Client: The target is a SPOR domain-containing protein from Candidatus Woesearchaeota, possibly one domain of a longer chain. Its sequence is: MTGLEKIVKGEFFIRFDEGMLKEEQARELLESAGIEIIYHYITGVYQVKVPEKDYDSAFSKLEEMKEKKYIKSIEPVYRTNAF
The binder is an antibody Fv, a paired VH and VL, and the starting design is: VH: QVQLVQSGAEVKKPGSSVKVSCKASGYTFSKSAMHWVRQAPGQGLEWIGYIIPEYRYIEYNQKFKDKATITADESTNTAYMELSSLRSEDTAVYYCAREGRGLDYWGQGTLVTVSS VL: DIQMTQSPSTLSASVGDRVTITCSASSSVYYLHWYQQKPGKAPKLLIYTTSNLYSGVPARFSGSGSGTEFTLTISSLQPDDFATYYCHQTNYEPLTFGQGTKVEVK

Structure prediction before any mutation:
Amino acid sequence: MTGLEKIVKGEFFIRFDEGMLKEEQARELLESAGIEIIYHYITGVYQVKVPEKDYDSAFSKLEEMKEKKYIKSIEPVYRTNAF
Amino acid sequence: QVQLVQSGAEVKKPGSSVKVSCKASGYTFSKSAMHWVRQAPGQGLEWIGYIIPEYRYIEYNQKFKDKATITADESTNTAYMELSSLRSEDTAVYYCAREGRGLDYWGQGTLVTVSS
Amino acid sequence: DIQMTQSPSTLSASVGDRVTITCSASSSVYYLHWYQQKPGKAPKLLIYTTSNLYSGVPARFSGSGSGTEFTLTISSLQPDDFATYYCHQTNYEPLTFGQGTKVEVK
């Protein structure tokens, strides 16, 4: 954890394997798991929000996608407490 | 209307440092990645890194990890890049560029000249 | 690092010509973009993700390709199109550009 940075609760950066999934399929998997897509970056990274309600169930679906190699990485989102 | 306005040209001596600014307007500064790209005279484009201002999430081209420091100030909608230990090979135009579907808006560029 | 190699490096053409520029990647990429740059100016985005025309870009520009081979085509060259063109991959860091293709008047 770096310096003044704080975790943004429920938000993650997700990298999919483009060789296994096209953008359409990745979006459908996230949406069907109840995971909100906040932004899709030029690098292919998705910034997502896992709902606080049923968090464990939704996050478990992300981990399952990673175990099946659809997702390459899941990283927490951090920010400073700036106004 | 998106605009990125960079600080003016700089002439620097080897071993010094320089901080280039990029003031953004016309979009939500905090939510979009801001990239830095350089172009040496007569050469192509070289990606330096990016920042996502709200999160201070930063990625660097490994080549520039010990050369460049990318920061942002959300209160002024301004991104910065500081270059340290300047050498003549660092002479280039430095661009900031906003991330959309590609790098869709670019600053006008800042010429940094490093000479004795 | 993924090397992006453009061909040709320089191309002489006349207004009305069909112009094709190629970009070869050293490894397969999906996120491939094209930029136009004129002397003394910042690059402008033309095409994002292989084939999507950016807003405000003339329809004579098109992109195609997949894997390691990509093309930018200008169907009928106009005076405004004499410039240098760059491909750019954003799949893998560092986000590398091609070396550029200069399209100049014949």
């Amino acid at each position: 954890m770096t310096g003044l940075e704080k975790i943004v609760k429920g938000e993650f950066f997700i990298r999919f394997d483009e060789g296994m999934l096209k953008e359409e399929q990745a979006r459908e998997l996230l949406e069907s798991a109840g995971i909100e897509i906040i932004y899709h970056y030029i690098t292919g990274v998705y910034q997502v929000k896992v709902p606080e309600k049923d968090y464990d169930s939704a996050f478990s679906k992300l981990e399952e996608m990673k175990e099946k190699k659809y997702i390459k990485s899941i990283e927490p989102v951090y920010r400073t407490n700036a106004f | 209307q998106v605009q990125l306005v960079q600080s003016g040209a700089e002439v620097k001596k080897p071993g010094s440092s320089v901080k280039v600014s990029c003031k953004a307007s016309g979009y939500t500064f905090s939510k979009s990645a801001m990239h830095w790209v350089r172009q040496a005279p007569g050469q192509g484009l070289e990606w330096i890194g990016y920042i996502i201002p709200e999160y201070r999430y930063i990625e660097y081209n490994q080549k520039f990890k010990d050369k460049a420091t990318i920061t942002a100030d959300e209160s002024t909608n301004t991104a910065y890049m500081e270059l340290s230990s300047l050498r003549s090979e660092d002479t280039a135009v430095y661009y900031c560029a906003r991330e959309g579907r590609g790098l869709d808006y670019w600053g006008q560029g800042t010429l940094v000249t490093v000479s004795s | 690092d993924i090397q992006m190699t453009q061909s040709p490096s320089t191309l002489s053409a006349s207004v009305g010509d069909r112009v094709t520029i190629t970009c070869s990647a050293s490894s397969s990429v999906y996120y491939l973009h094209w930029y136009q740059q004129k002397p003394g100016k910042a690059p402008k985005l033309l095409i994002y993700t292989t084939s999507n025309l950016y807003s405000g870009v003339p329809a004579r520009f098109s992109g195609s390709g997949s894997g390691t081979e990509f093309t930018l085509t200008i169907s009928s060259l106009q005076p405004d199109d004499f410039a240098t063109y760059y491909c750019h991959q954003t799949n893998y860091e560092p986000l590398t550009f091609g070396q550029g293709t200069k399209v100049e008047v014949k």
What does the target offer a binder?

Consultant: SPOR domains are best known from bacteria, where many bind the peptidoglycan cell wall. The site considered here is a mixed surface. Strands contribute target Phe13, Arg15, Tyr39, Tyr41, Val45, Gln47 and Glu75. Loops add Ile42 and Thr43, Glu18 to Lys22, and Val77 to Thr80, while Glu23 sits in a helix. So there are greasy and aromatic patches, with charges of both signs around them. I mark binder residues H: for heavy and L: for light, numbered sequentially along each chain. Structures and outcomes alike are computed, with nothing measured at the bench. The starting design is the first reference, and the model can't place it confidently on the target.

Client: Start with CDR-H3. What about H:p.Glu99Trp?

Consultant: This substitution trades an acidic side chain for a large aromatic one. With no reliable pose for the reference, I can't say what H:Glu99 touches. The variant is predicted to bind worse, so the reference stays. The tryptophan has no trustworthy placement either, and the contacts therefore can't explain the result.

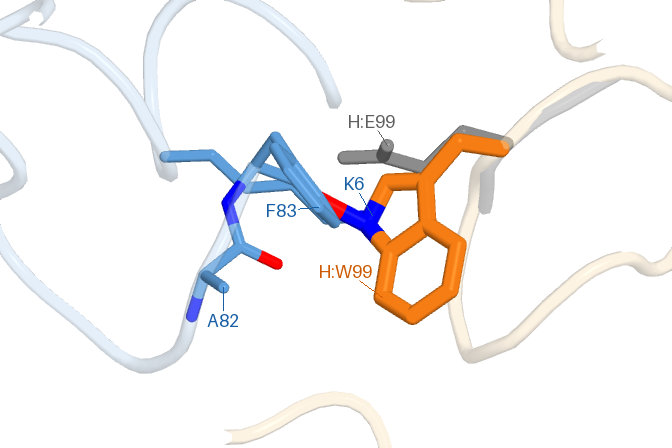
H:p.Glu99Trp, with the old side chain in gray, the new one in orange and target Lys6, Ala82 and Phe83 in blue. The close-ups each come from a single predicted structure, whose polar contacts are dashed; the text follows the consensus of the predictions, so the two can differ.

Client: And L:p.Tyr31Ser, in CDR-L1?

Consultant: Here an aromatic side chain becomes a very small polar one. The contacts of L:Tyr31 are equally uncertain at this stage. The variant comes out behind in the prediction, and the reference is kept. Serine's position is unresolved too. It gives up most of tyrosine's surface, which may contribute, but no modelled contact confirms that.

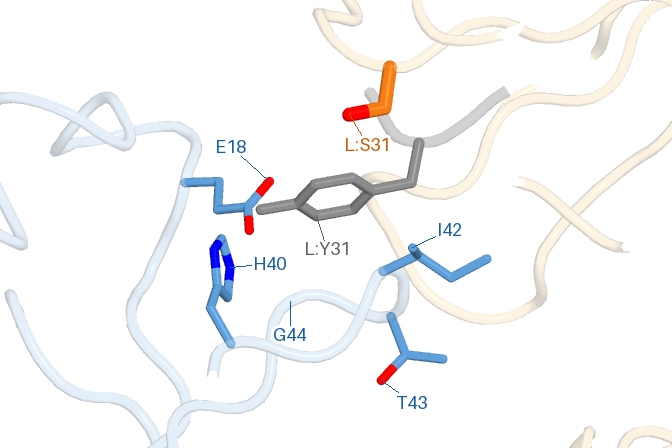
L:p.Tyr31Ser, shown with target Glu18, His40, Ile42, Thr43 and Gly44.

Client: What does H:p.Tyr57Phe do in CDR-H2?

Consultant: It removes one hydroxyl and keeps the ring. What the tyrosine touched is unknown, again for want of a dependable pose. Predicted affinity rises, and this variant becomes the reference. The binder now settles into a confident pose, with H:Phe57 against target Phe13, Val45 and Glu75. A plain ring probably suits the greasy part of that pocket better than one carrying a polar group.

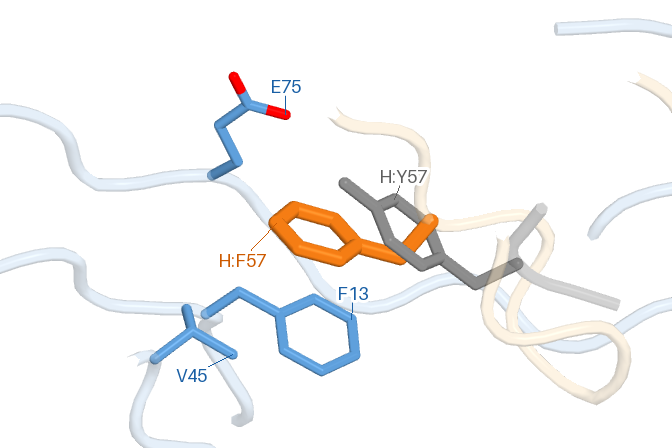
H:p.Tyr57Phe, shown with target Phe13, Val45 and Glu75.

Client: On that new reference, consider L:p.Val29Leu.

Consultant: L:Val29 lies in CDR-L1 and makes no lasting contact with the target. The substitution adds a little greasy bulk. Its predicted effect is negative, so valine remains. The pose is no longer reliable with leucine, and since the valine wasn't touching the target, the contacts offer no explanation.

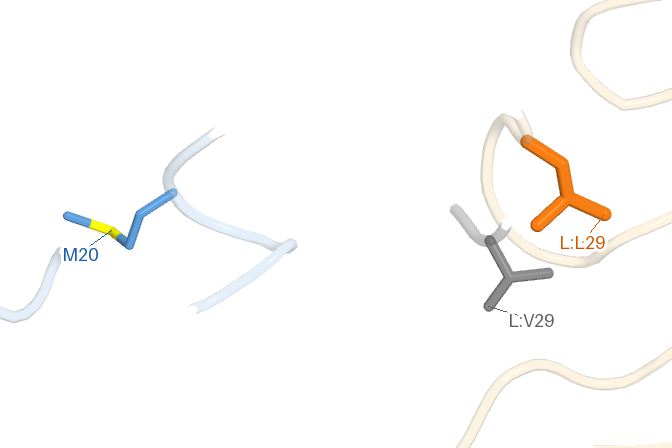
L:p.Val29Leu, shown with target Met20.

Client: H:p.Lys31Arg keeps the positive charge. How does it fare?

Consultant: H:Lys31 is in CDR-H1 and, like L:Val29, has no steady partner on the target. Predicted affinity falls with arginine, and the reference is unchanged. The model loses its confident placement here as well. Charge is conserved and no target contact is at stake, so the cause stays open.

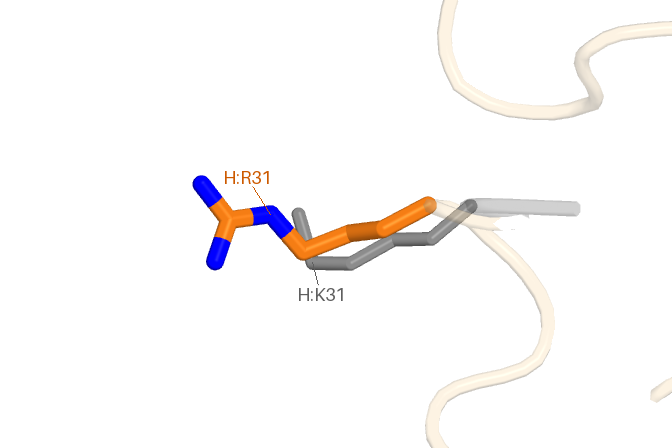
H:p.Lys31Arg, where no target residue is close enough to be drawn.

Client: H:p.Ile52Val looks like a small trim. What was the isoleucine doing?

Consultant: H:Ile52, in CDR-H2, rests against target Tyr41. Valine has the same greasy character but is one carbon shorter. The variant is predicted to bind far worse and is set aside. No dependable pose remains, so valine's own contacts can't be read. The likely reason is size: a shorter side chain may fill the space beside the tyrosine less well.

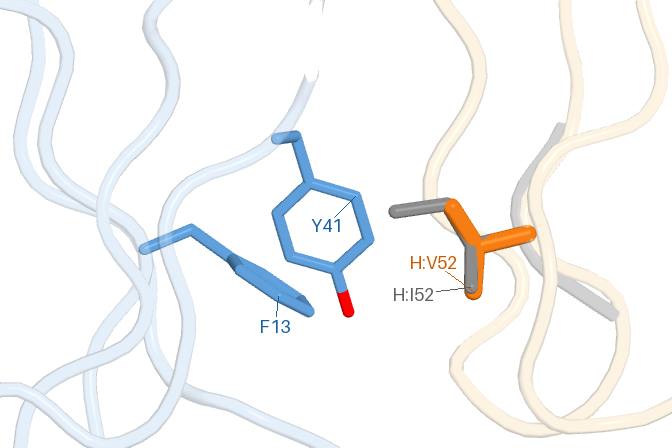
H:p.Ile52Val, shown with target Phe13 and Tyr41.

Client: Now the light chain's third loop, with L:p.Tyr92Phe.

Consultant: L:Tyr92 lies against target Asp17 and Glu18. As at H:57, the substitution strips a hydroxyl from a ring. This time the variant falls far behind in the prediction, and tyrosine stays. Phenylalanine ends up without a confident position. This neighborhood is acidic and polar, so losing the hydroxyl may cost more here than it would in a greasy pocket.

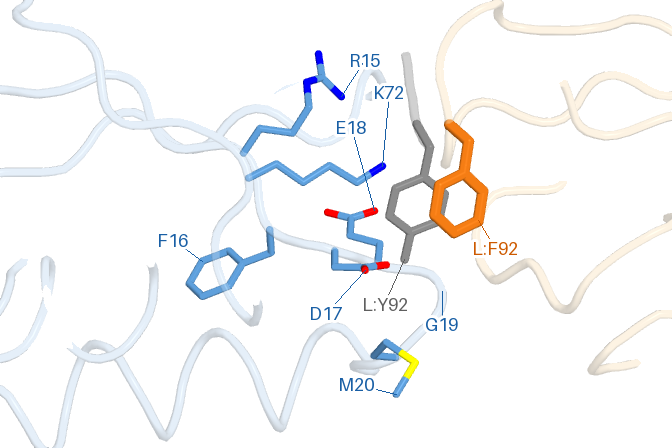
L:p.Tyr92Phe, shown with target Arg15, Phe16, Asp17, Glu18, Gly19, Met20 and Lys72.

Client: What about L:p.Tyr30Glu, which puts an acid near an acidic residue?

Consultant: L:Tyr30, in CDR-L1, makes only glancing contact with target Glu23. The glutamate brings a negative charge close to that residue's own. Even so, the predicted effect is positive, and the variant becomes the reference. The L:Glu30 side chain hydrogen-bonds to the backbone of Glu23 and lies against the residue, while neighboring L:Tyr31 gains hydrogen bonds to target Glu23 and His40. These new bonds plausibly outweigh the repulsion between like charges.

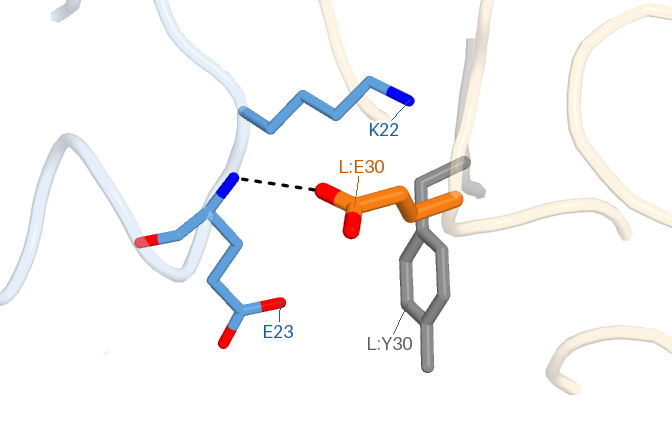
L:p.Tyr30Glu, shown with target Lys22 and Glu23.

Client: And L:p.Asn91Ser?

Consultant: L:Asn91, in CDR-L3, hydrogen-bonds to target Arg15 through its backbone, not its side chain. Predicted affinity drops sharply with serine, so asparagine is retained. The confident pose is lost. Serine has the same backbone groups to offer, so the listed contact doesn't account for so large a fall.

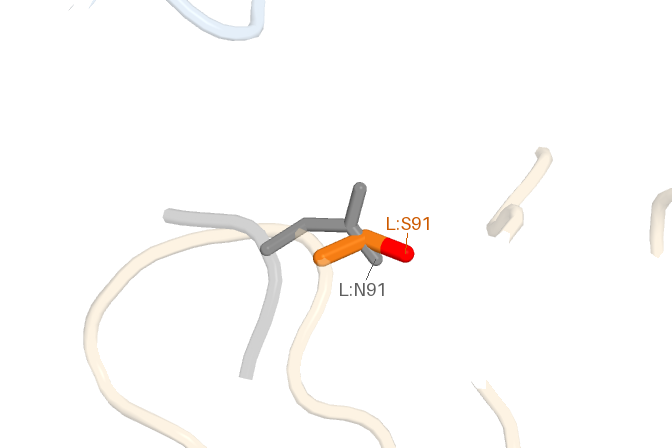
L:p.Asn91Ser, where no target residue is close enough to be drawn.

Client: Back to H:57. Would H:p.Phe57Leu serve as well?

Consultant: H:Phe57 still sits against target Phe13, Val45 and Glu75. Leucine is also greasy, but smaller and not aromatic. The variant is predicted to bind far worse, and phenylalanine holds its place. Leucine has no reliable pose. Together with the tyrosine this position started with, the result suggests that it prefers a full aromatic ring without a hydroxyl.

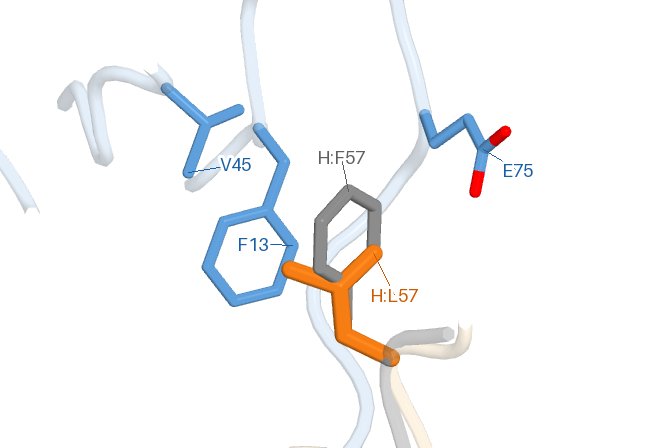
H:p.Phe57Leu laid onto the earlier design's pose, with target Phe13, Val45 and Glu75.

Client: The reference has changed since L:p.Tyr92Phe was considered. Does the answer change with L:Glu30 present?

Consultant: In this reference L:Tyr92 touches target Asp17 and Glu18, and its side chain also hydrogen-bonds to the backbone of Leu21. The variant again comes out behind, though by less than before, and the reference stands. Phenylalanine keeps contact with Glu18 and picks up Gly19, but the bond to Leu21 is gone. Other contacts shift too: L:Glu93 gains a salt bridge with target Arg15, while L:Asn91 loses its backbone bond to the same residue. The missing hydroxyl is a reasonable suspect in both backgrounds.

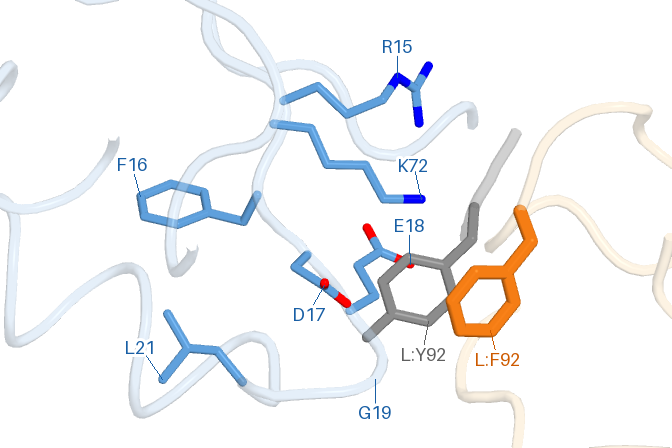
L:p.Tyr92Phe on the later reference, shown with target Arg15, Phe16, Asp17, Glu18, Gly19, Leu21 and Lys72.

Client: What happens with H:p.Tyr50Lys?

Consultant: H:Tyr50, in CDR-H2, both packs against target Thr43 and hydrogen-bonds to it. Lysine replaces the ring with a flexible, positively charged chain. The predicted effect is strongly negative, and tyrosine is kept. The model finds no confident pose for the lysine. Losing the ring's broad surface is the simplest explanation, though no new contacts are there to test it.

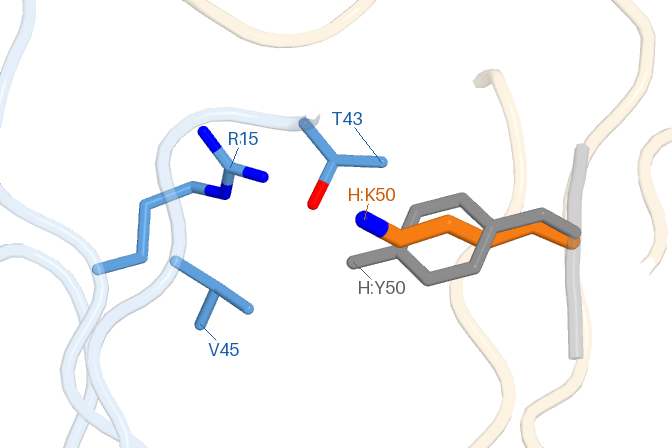
H:p.Tyr50Lys laid onto the earlier design's pose, with target Arg15, Thr43 and Val45.

Client: In CDR-H3, consider H:p.Gly102Leu.

Consultant: H:Gly102 has no side chain and only grazes target Ile42. Leucine adds a greasy one. The variant comes out ahead in the prediction and is carried forward. H:Leu102 now packs against Ile42, H:His35 joins it there, H:Ala33 reaches target Tyr41 and H:Trp47 reaches Thr43. There are losses as well, including a salt bridge between H:Arg56 and target Glu5. Greasy bulk beside an exposed isoleucine is probably what helps.

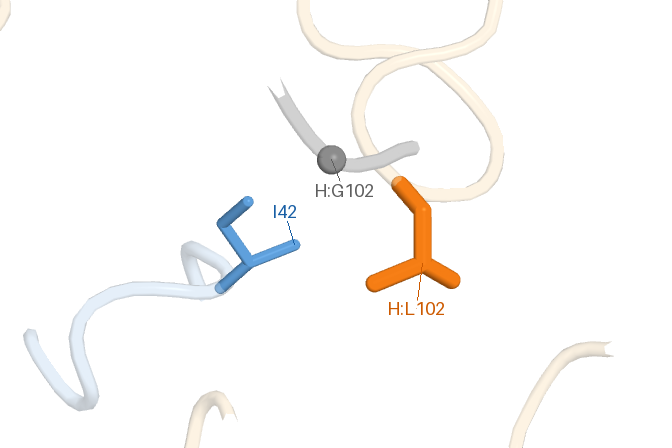
H:p.Gly102Leu, shown with target Ile42.

Client: And H:p.Glu59Tyr?

Consultant: H:Glu59, in CDR-H2, forms a salt bridge with target Arg15. Tyrosine is uncharged but can still hydrogen-bond. The variant is predicted to bind far worse, so the glutamate remains. Tyrosine does pack against Arg15 and hydrogen-bond to it, and L:Glu30 gains a salt bridge with target Lys22. Meanwhile L:Thr90 lets go of Ile42, and L:Glu93 no longer packs on Arg15. The arginine seems to need an opposite charge at this position more than a ring.

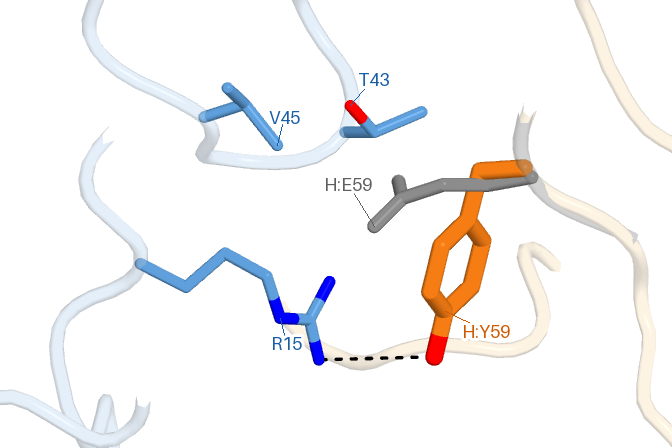
H:p.Glu59Tyr, shown with target Arg15, Thr43 and Val45.

Client: L:Glu93 also faces Arg15. What does L:p.Glu93Phe do?

Consultant: L:Glu93, in CDR-L3, has a salt bridge with target Arg15 and packs against both Arg15 and Thr43. Phenylalanine gives up the charge for an aromatic ring. Predicted affinity rises, and this variant takes over as the reference. L:Phe93 still packs on both residues without the salt bridge, while H:Ala33 loses its touch on Tyr41. With H:Glu59 already pairing with the arginine, a second acid may matter less than the ring's larger surface.

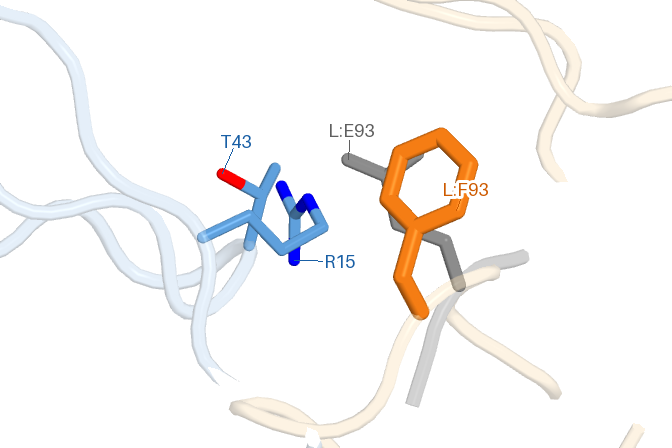
L:p.Glu93Phe, shown with target Arg15 and Thr43.

Client: How much rests on H:Tyr55? Take H:p.Tyr55Ala.

Consultant: H:Tyr55, in CDR-H2, packs on target Phe13, Gln47, Val77 and Arg79, and hydrogen-bonds to Gln47 and Arg79. Alanine removes nearly all of that side chain. The variant is predicted to bind worse, and tyrosine stays. Only the contact with Phe13 survives, although H:Ala33 regains Tyr41. The lost surface and hydrogen bonds probably explain the fall.

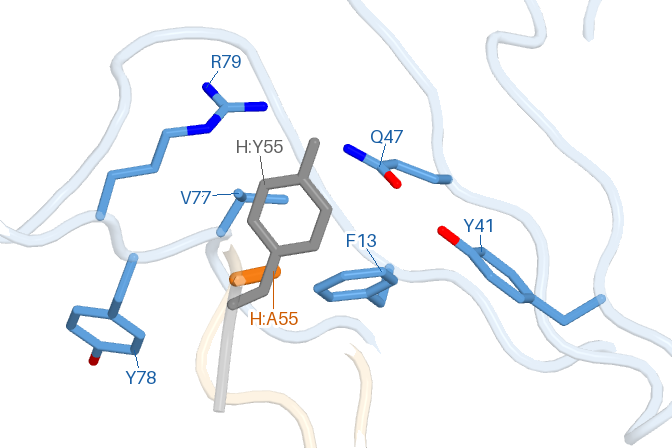
H:p.Tyr55Ala, shown with target Phe13, Tyr41, Gln47, Val77, Tyr78 and Arg79.

Client: So which design stands at the end, and how does it compare with the start?

Consultant: The best design carries H:p.Tyr57Phe, H:p.Gly102Leu, L:p.Tyr30Glu and L:p.Glu93Phe. It is predicted to bind far better than the starting design, and its modelled interface is confident. Whether it truly binds is unknown.
Final design: VH: QVQLVQSGAEVKKPGSSVKVSCKASGYTFSKSAMHWVRQAPGQGLEWIGYIIPEYRFIEYNQKFKDKATITADESTNTAYMELSSLRSEDTAVYYCAREGRLLDYWGQGTLVTVSS VL: DIQMTQSPSTLSASVGDRVTITCSASSSVEYLHWYQQKPGKAPKLLIYTTSNLYSGVPARFSGSGSGTEFTLTISSLQPDDFATYYCHQTNYFPLTFGQGTKVEVK

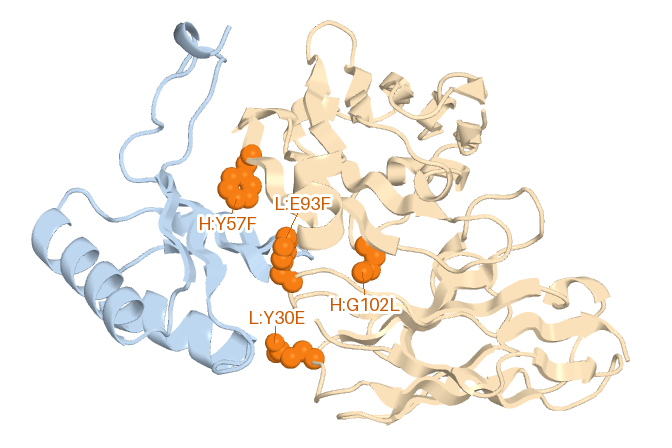
The whole final complex, with the target in pale blue, the binder in pale orange and the side chains that differ from the start as orange spheres.

Client: What, then, does this target want from a binder?

Consultant: The predictions favor a CDR-H2 that does much of the work. They prefer a plain aromatic ring at H:57, against target Phe13 and Val45; tyrosine and leucine both rank lower there. They favor isoleucine over the shorter valine at H:52, between Phe13 and Tyr41, and tyrosines at H:50 for Thr43 and at H:55 for the patch from Phe13 to Arg79. An acid at H:59 suits target Arg15, and tyrosine is a poor stand-in despite its hydrogen bond.

Around target Ile42, greasy bulk from CDR-H3 looks useful. Leucine at H:102 beats glycine, though in the final model it is the neighboring H:Leu103 that is seen packing on Ile42, so the benefit may be partly indirect.

On the light chain, the predictions favor an aromatic ring at L:93 over a second acid for Arg15, and tyrosine over phenylalanine at L:92, near Glu18. Glutamate at L:30 works through the backbone of Glu23, despite the like charge nearby. Asparagine at L:91 is best left alone, for reasons the contacts don't show.

What to avoid, on these predictions, is trimming the side chains that fill the greasy patches, putting lysine in place of the tyrosine at H:50, or removing the acid at H:59. Even positions away from the target, such as H:31 and L:29, deserve caution, since mild substitutions there also rank worse.